Student: The target is a serine/threonine-protein kinase pim-2-like from Scleractinia, possibly a single domain of it: MTPFPGAKIYSAPEALTGNQTVKVDVYSFGVLLCEICIGKLPDPERRTQQVFMVTNRVIRALIRGCLHPDPTARPSMADIIRELEKGV

The starting binder is a nanobody, numbered sequentially along its chain: QVQLQESGGGLVQAGGSLRLSCAASGYTVSTNSMGWYRQAPGKEREFVAAITSRGNTLYADSVKGRFTISRDNAKNTVYLQMNSLKPEDTAVYYCAAITSGGIFSLYWGQGTQVTVSS

Predicted starting complex, target first:
Amino acid sequence: MTPFPGAKIYSAPEALTGNQTVKVDVYSFGVLLCEICIGKLPDPERRTQQVFMVTNRVIRALIRGCLHPDPTARPSMADIIRELEKGV
Amino acid sequence: QVQLQESGGGLVQAGGSLRLSCAASGYTVSTNSMGWYRQAPGKEREFVAAITSRGNTLYADSVKGRFTISRDNAKNTVYLQMNSLKPEDTAVYYCAAITSGGIFSLYWGQGTQVTVSS
């Protein structure tokens, strides 16, 4: 049993305040990408440290974009998919 | 080498249910992450759900509480149980694998059509 429900460890900061946009899904996807890269369970208290463990520079930059505190600064899902399809 | 085959799509009335399957080969479901995406006509492909190697699940907000992703490791297959379907869920559904060994790449299945009539 995890210490958090699965959805909460992936949640954007604004998801719990009721000011949600589709960009909360982008944040959650960024956390997922980080987990795939480093093979470790996401830890909301160590977000920056876990992102730094991603050694692929291109993927790390994409993840940082997804995790941007300002939802409007995050990429669209289409942009993310396009980057991943390139193969890096 | 990675091959993903979706099945289980079809026509269903609003409020109904469907279960999608994604059979994988060349990719081990139990030790990797798998996801579902969808694309409605004229729209960009969007994230629906993912299951990680650790068994954690992630859902787009639009499907939370209605859709459940799961896997059967013995069959090397991932499922998407879709309940309380709405016309807005109409799309081609794709399963996808993200590989991270040497080159970080995204692989798609061929897709399965889901049509929800009102």
């Amino acid at each position: 049993m995890t210490p958090f429900p699965g959805a909460k460890i992936y949640s954007a900061p604004e998801a719990l305040t009721g000011n949600q946009t589709v960009k909360v899904d982008v944040y959650s996807f960024g956390v997922l990408l980080c987990e795939i890269c480093i093979g470790k369970l996401p830890d909301p208290e160590r977000r920056t440290q876990q992102v730094f463990m991603v050694t692929n520079r291109v993927i790390r930059a994409l993840i940082r974009g997804c995790l941007h505190p300002d939802p409007t600064a995050r990429p669209s899902m289409a942009d993310i998919i396009r980057e991943l399809e390139k193969g890096v | 080498q990675v091959q993903l085959q979706e099945s289980g799509g079809g026509l269903v009335q609003a409020g109904g249910s469907l279960r999608l399957s994604c059979a994988a080969s060349g990719y081990t479901v139990s030790t990797n992450s798998m996801g579902w995406y969808r694309q409605a006509p004229g729209k960009e492909r969007e994230f629906v759900a993912a299951i990680t190697s650790r068994g954690n699940t992630l859902y787009a907000d639009s499907v939370k509480g209605r859709f459940t992703i799961s896997r059967d490791n013995a069959k090397n297959t991932v499922y998407l149980q879709m309940n309380s379907l709405k016309p807005e869920d109409t799309a081609v559904y794709y399963c996808a694998a993200i590989t991270s060994g040497g080159i970080f790449s995204l692989y798609w299945g061929q897709g399965t059509q889901v049509t929800v009539s009102s």

Where does it sit?

Tutor: On a mostly helical surface, where the target's F29, L32, L33, I36, C37, I59, I81 and L84 form a hydrophobic patch, with D25, E35 and E85 nearby. The nanobody meets it with its CDR loops and framework. All structures and binding effects here are model predictions, and experiments might show otherwise. Each round is compared with the reference, the best design so far.

Student: Round 1 is S33F. The binder's S33, in CDR1, rests against the target's I36. What happens?

Tutor: Computed binding goes down sharply, and no reliable pose emerges. A ring might suit a hydrophobic neighbour, but there is probably too little room where serine fits.

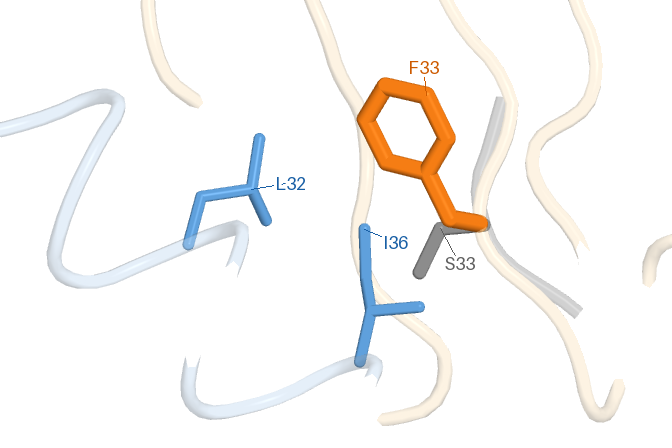
S33F beside the target's L32 and I36, with the old side chain gray, the new one orange and target residues blue. Each close-up shows one of several predicted models, with close polar atoms joined by dashes; the discussion ignores those that don't recur across predictions.

Student: Round 2 is F104S, in CDR3. The phenylalanine contacts the target's L33, I36, C37, I59, L84 and V88, and its backbone hydrogen-bonds to that of V88.

Tutor: Predicted binding is much weaker, and the complex cannot be placed with confidence. Small, polar serine likely leaves this hydrophobic pocket unfilled.

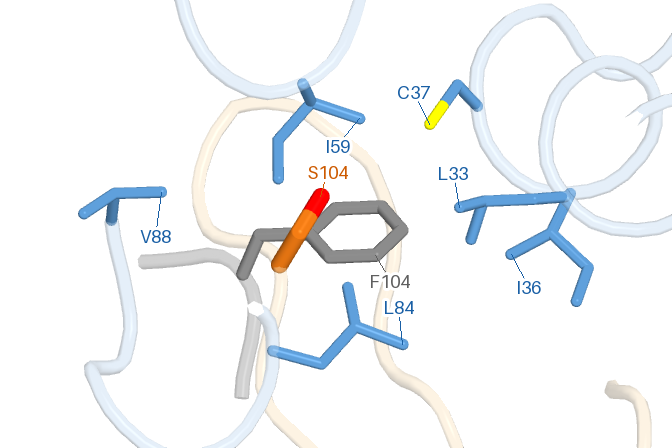
F104S with the target's L33, I36, C37, I59, L84 and V88.

Student: What about T52K in round 3? This CDR2 threonine lies against the target's E35 and hydrogen-bonds to it.

Tutor: There is a large fall in computed binding, with no dependable pose. Lysine could in principle pair with glutamate, but it may be too long for a spot where threonine already reaches its partner.

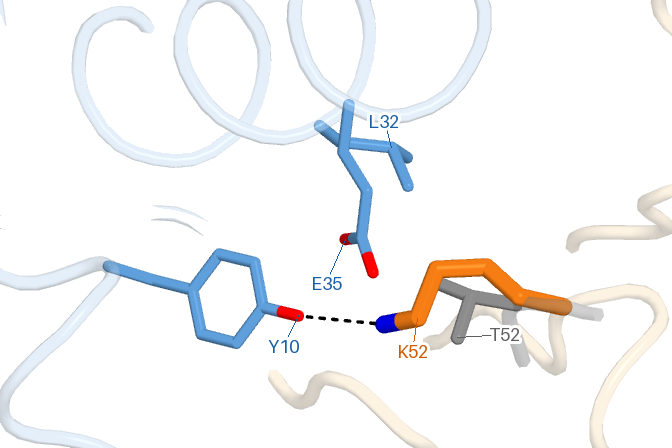
T52K with the target's Y10, L32 and E35.

Student: Round 4 tries S100R, at a CDR3 serine that only grazes the target's I36.

Tutor: Predicted binding is weaker. Arginine also just brushes I36, so it may bring a charge to a hydrophobic edge without adding useful packing.

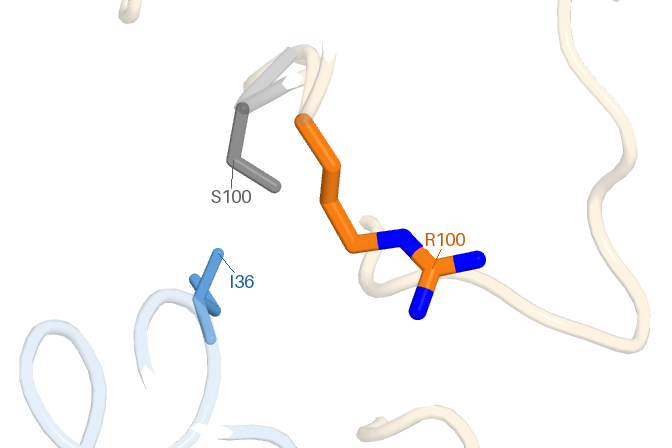
S100R beside the target's I36.

Student: Round 5 is L58F. In CDR2, this leucine nestles against the target's Y10, S28 and L32.

Tutor: Computed binding drops steeply, and the pose becomes uncertain. Both side chains are hydrophobic, which suggests that the bulkier, rigid ring is the problem.

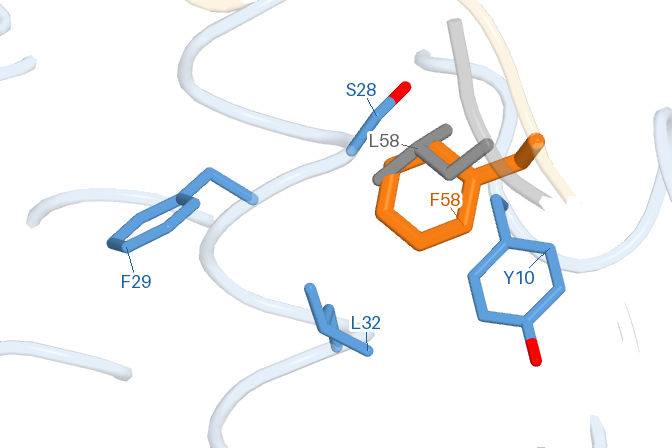
L58F with the target's Y10, S28, F29 and L32.

Student: And I98D in round 6? The CDR3 isoleucine leans on the target's I36.

Tutor: That gives far weaker predicted binding and no trustworthy pose. Burying a carboxylate against hydrophobic side chains is costly, which is a plausible cause.

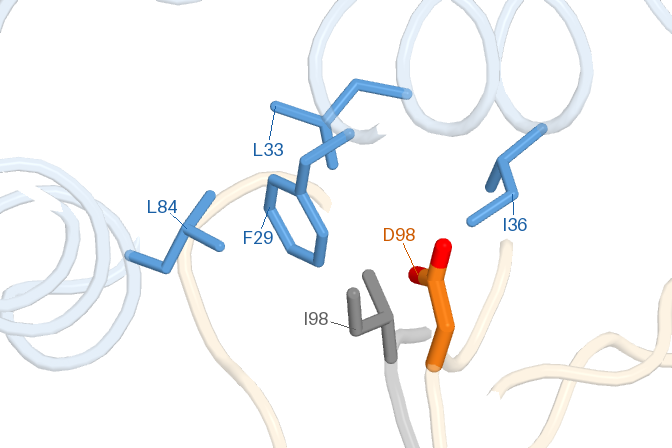
I98D laid onto the earlier design's pose, with the target's F29, L33, I36 and L84.

Student: Round 7 is L58A, again replacing the leucine that touches the target's Y10, S28 and L32.

Tutor: Computed binding goes down, though less than with phenylalanine. Alanine keeps Y10 but loses S28 and L32, presumably because it is too short. The binder's I98 picks up the target's F29, which apparently does not compensate.

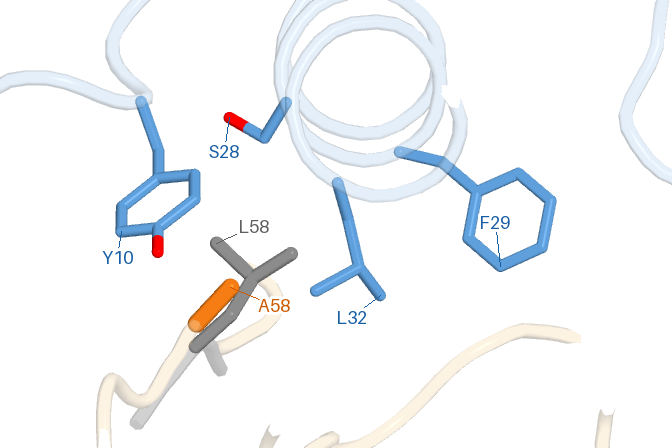
L58A with the target's Y10, S28, F29 and L32.

Student: Round 8 makes I98G, at the isoleucine next to the target's I36.

Tutor: Predicted binding is much weaker, without a credible pose. Glycine has no charge, so charge cannot be the whole story here. Removing the side chain probably leaves a gap and may loosen CDR3.

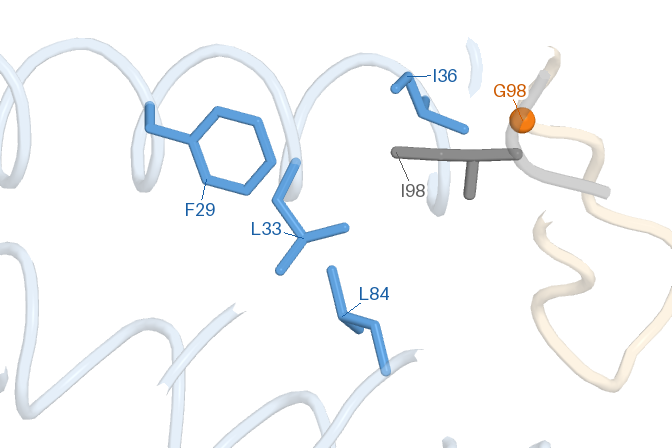
I98G with the target's F29, L33, I36 and L84.

Student: Round 9 is F104L. That is the phenylalanine among the target's L33, I36, C37, I59, L84 and V88.

Tutor: Computed binding goes up, and F104L is carried forward in the new reference. Leucine keeps C37, I59, L84 and the backbone hydrogen bond to V88, while giving up L33, I36 and its packing against V88. The binder's I103 now lies against V88. Fewer contacts do not explain a gain, but leucine may fit more comfortably while still supplying the hydrophobic bulk that serine lacks.

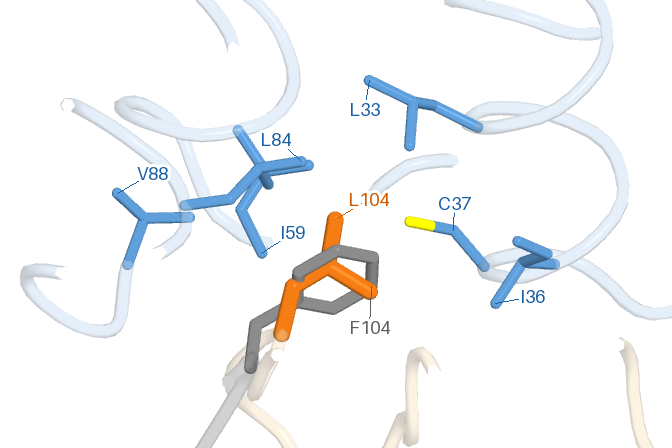
F104L with the target's L33, I36, C37, I59, L84 and V88.

Student: On that background, round 10 tries L58T, at the leucine facing the target's Y10, S28 and L32.

Tutor: Predicted binding is weaker. Threonine only skims S28, although the binder's T52 gains a hydrogen bond to the target's E35 relative to the reference. With alanine and phenylalanine also losing, this position seems to need leucine's reach without extra bulk.

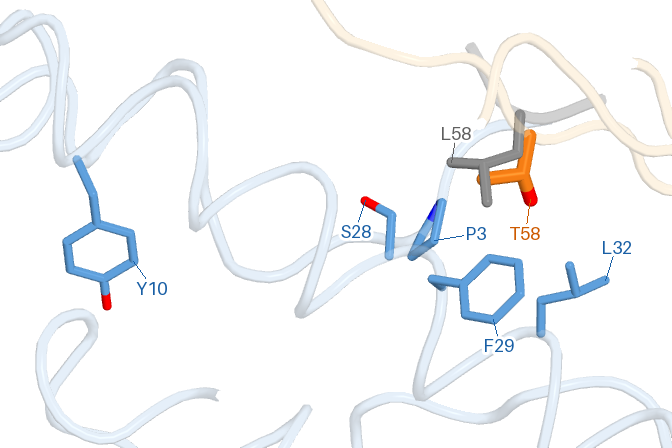
L58T with the target's P3, Y10, S28, F29 and L32.

Student: Round 11 is I98Y. The isoleucine still contacts the target's I36.

Tutor: Down goes computed binding. Tyrosine touches both F29 and I36. The binder's A50 gains contact with the target's L32, its T52 hydrogen-bonds to E35, and its W108 settles against E85. However, the binder's S100 loses I36 and its L104 loses C37. The ring may be pushing the rest of CDR3 out of place.

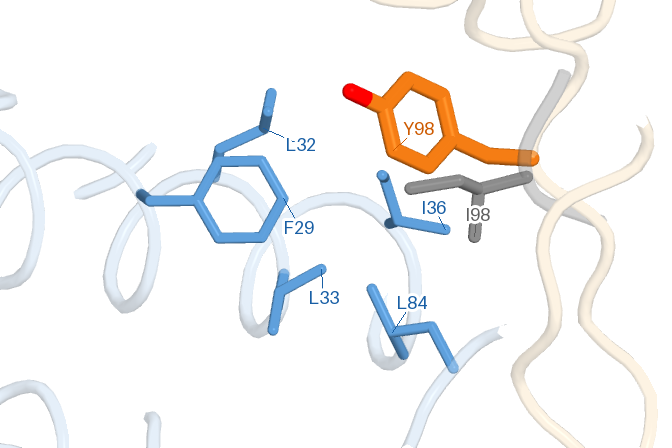
I98Y with the target's F29, L32, L33, I36 and L84.

Student: How does I98Q fare in round 12, replacing the same contact with the target's I36?

Tutor: Predicted binding is far weaker, and no pose can be trusted. Glutamine is neutral and moderately sized, but its polar amide is probably ill suited to these hydrophobic surroundings.

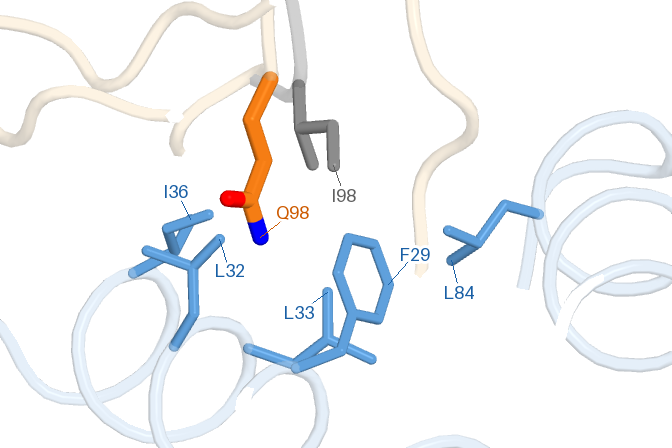
I98Q laid onto the earlier design's pose, with the target's F29, L32, L33, I36 and L84.

Student: Round 13 is I98F, once more at the isoleucine beside the target's I36.

Tutor: Computed binding goes down a long way. Phenylalanine reaches F29 and I36, just as tyrosine does, and the contacts do not explain why it fares worse. Taken together, the variants suggest a space suited to a branched aliphatic side chain, where being hydrophobic is not enough.

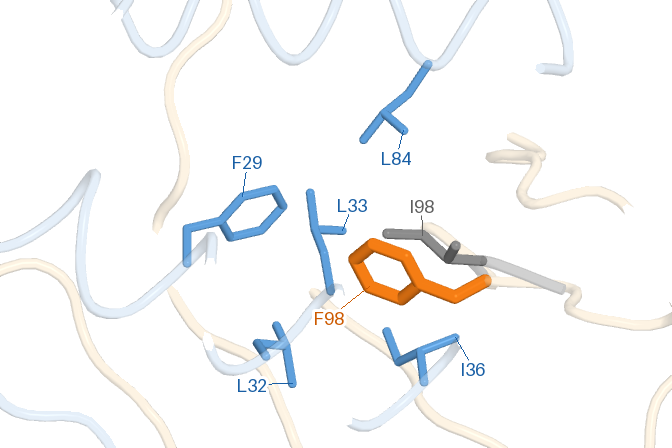
I98F with the target's F29, L32, L33, I36 and L84.

Student: Round 14 is Y59F. This CDR2 tyrosine makes only glancing contact with the target's D25.

Tutor: Predicted binding is essentially unchanged, so the reference stays. Phenylalanine is just as marginal to D25. Elsewhere, the binder's R45 gains contact with the target's I81, and the binder's E44 loses a salt bridge to the target's R82. The hydroxyl appears to matter little.

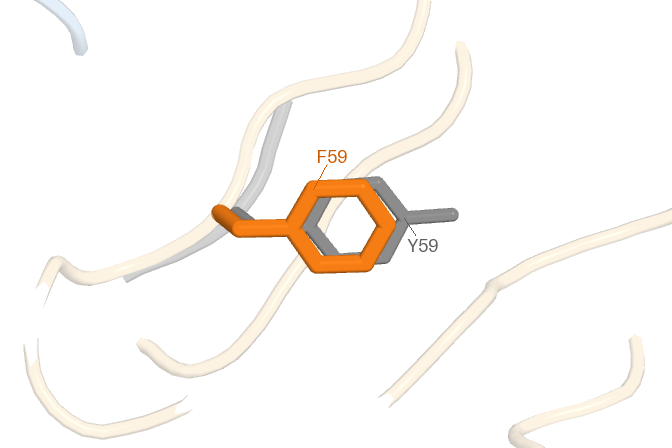
Y59F, with no target residue close enough to be drawn.

Student: Round 15 is S100Y. In the current reference, this serine sits against the target's I36.

Tutor: Predicted binding is stronger, and S100Y joins F104L in the reference. Tyrosine contacts the target's C37 and I59 instead. The binder's I98 adds F29, its L104 adds packing on V88, and its W108 lies against E85. The binder's D61 also no longer has its charge close to that of the target's D25. The ring probably covers hydrophobic surface that serine cannot reach and arginine does not engage, though the other shifts may contribute.

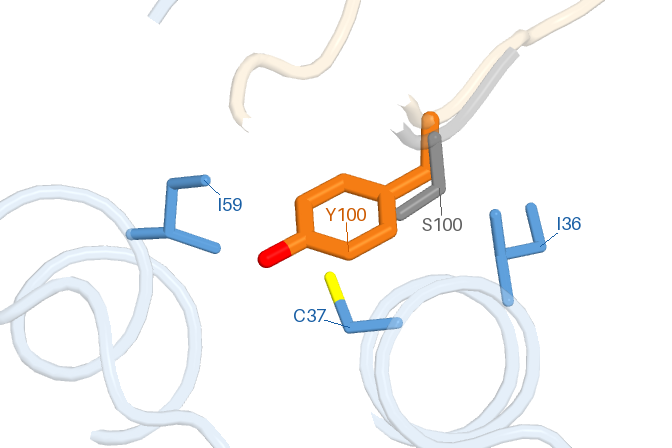
S100Y with the target's I36, C37 and I59.

Student: Round 16 is L104H. The leucine now touches the target's C37, I59, L84 and V88, and keeps the backbone hydrogen bond to V88.

Tutor: Computed binding falls heavily, leaving no convincing pose. Histidine has bulk but is polar. Like serine, it probably mismatches a pocket that accepts leucine and phenylalanine.

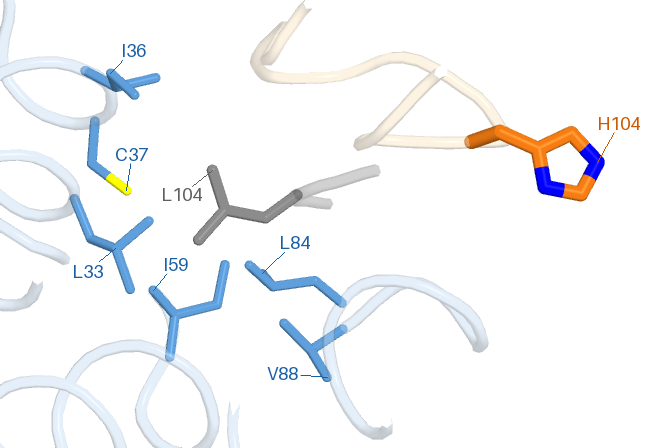
L104H laid onto the earlier design's pose, with the target's L33, I36, C37, I59, L84 and V88.

Student: Which design comes out best overall?

Tutor: The one with F104L+S100Y: QVQLQESGGGLVQAGGSLRLSCAASGYTVSTNSMGWYRQAPGKEREFVAAITSRGNTLYADSVKGRFTISRDNAKNTVYLQMNSLKPEDTAVYYCAAITYGGILSLYWGQGTQVTVSS

Its predicted binding is much stronger than that of the starting design, although the modelled interface is only moderately confident.

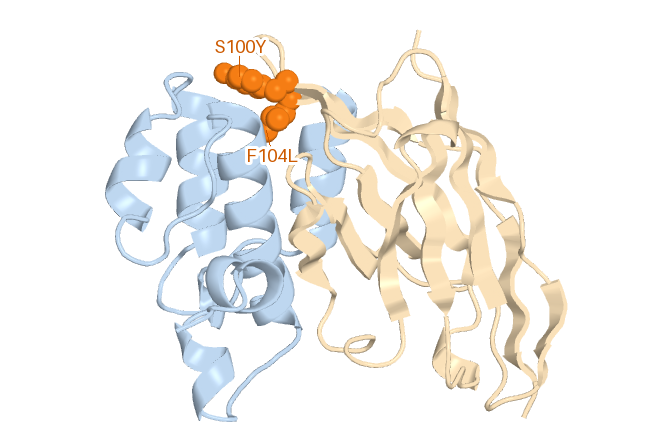
The whole final complex, with the target pale blue, the binder pale orange and the side chains that differ from the start as orange spheres.

Student: So what does this target want from a binder?

Tutor: The predictions favor well-fitted hydrophobic side chains, especially in CDR3. At binder position 104 they prefer leucine to phenylalanine, facing the target's C37, I59, L84 and V88. At 100 they favor tyrosine, also reaching C37 and I59. At 98, against the target's F29 and I36, isoleucine beats every replacement tried. In CDR2, they favor leucine at 58 against the target's Y10, S28 and L32, and threonine at 52 beside E35. Small serine is preferred at 33, while 59 accepts tyrosine or phenylalanine.

The binder's framework residues Y37, F47 and W108 cover the target's F29, M77, I81 and E85, and the backbones of binder residues 102, 104 and 106 hydrogen-bond to the target's N56, V88 and L84, respectively. No round tests those contacts on their own.

The predictions argue against polar side chains at 98 and 104, long positive ones at 52 and 100, shrinking 58 or 98, and aromatic rings at 33, 58 or 98. They favor added bulk only where there seems to be room and hydrophobic surface to cover, as at 100.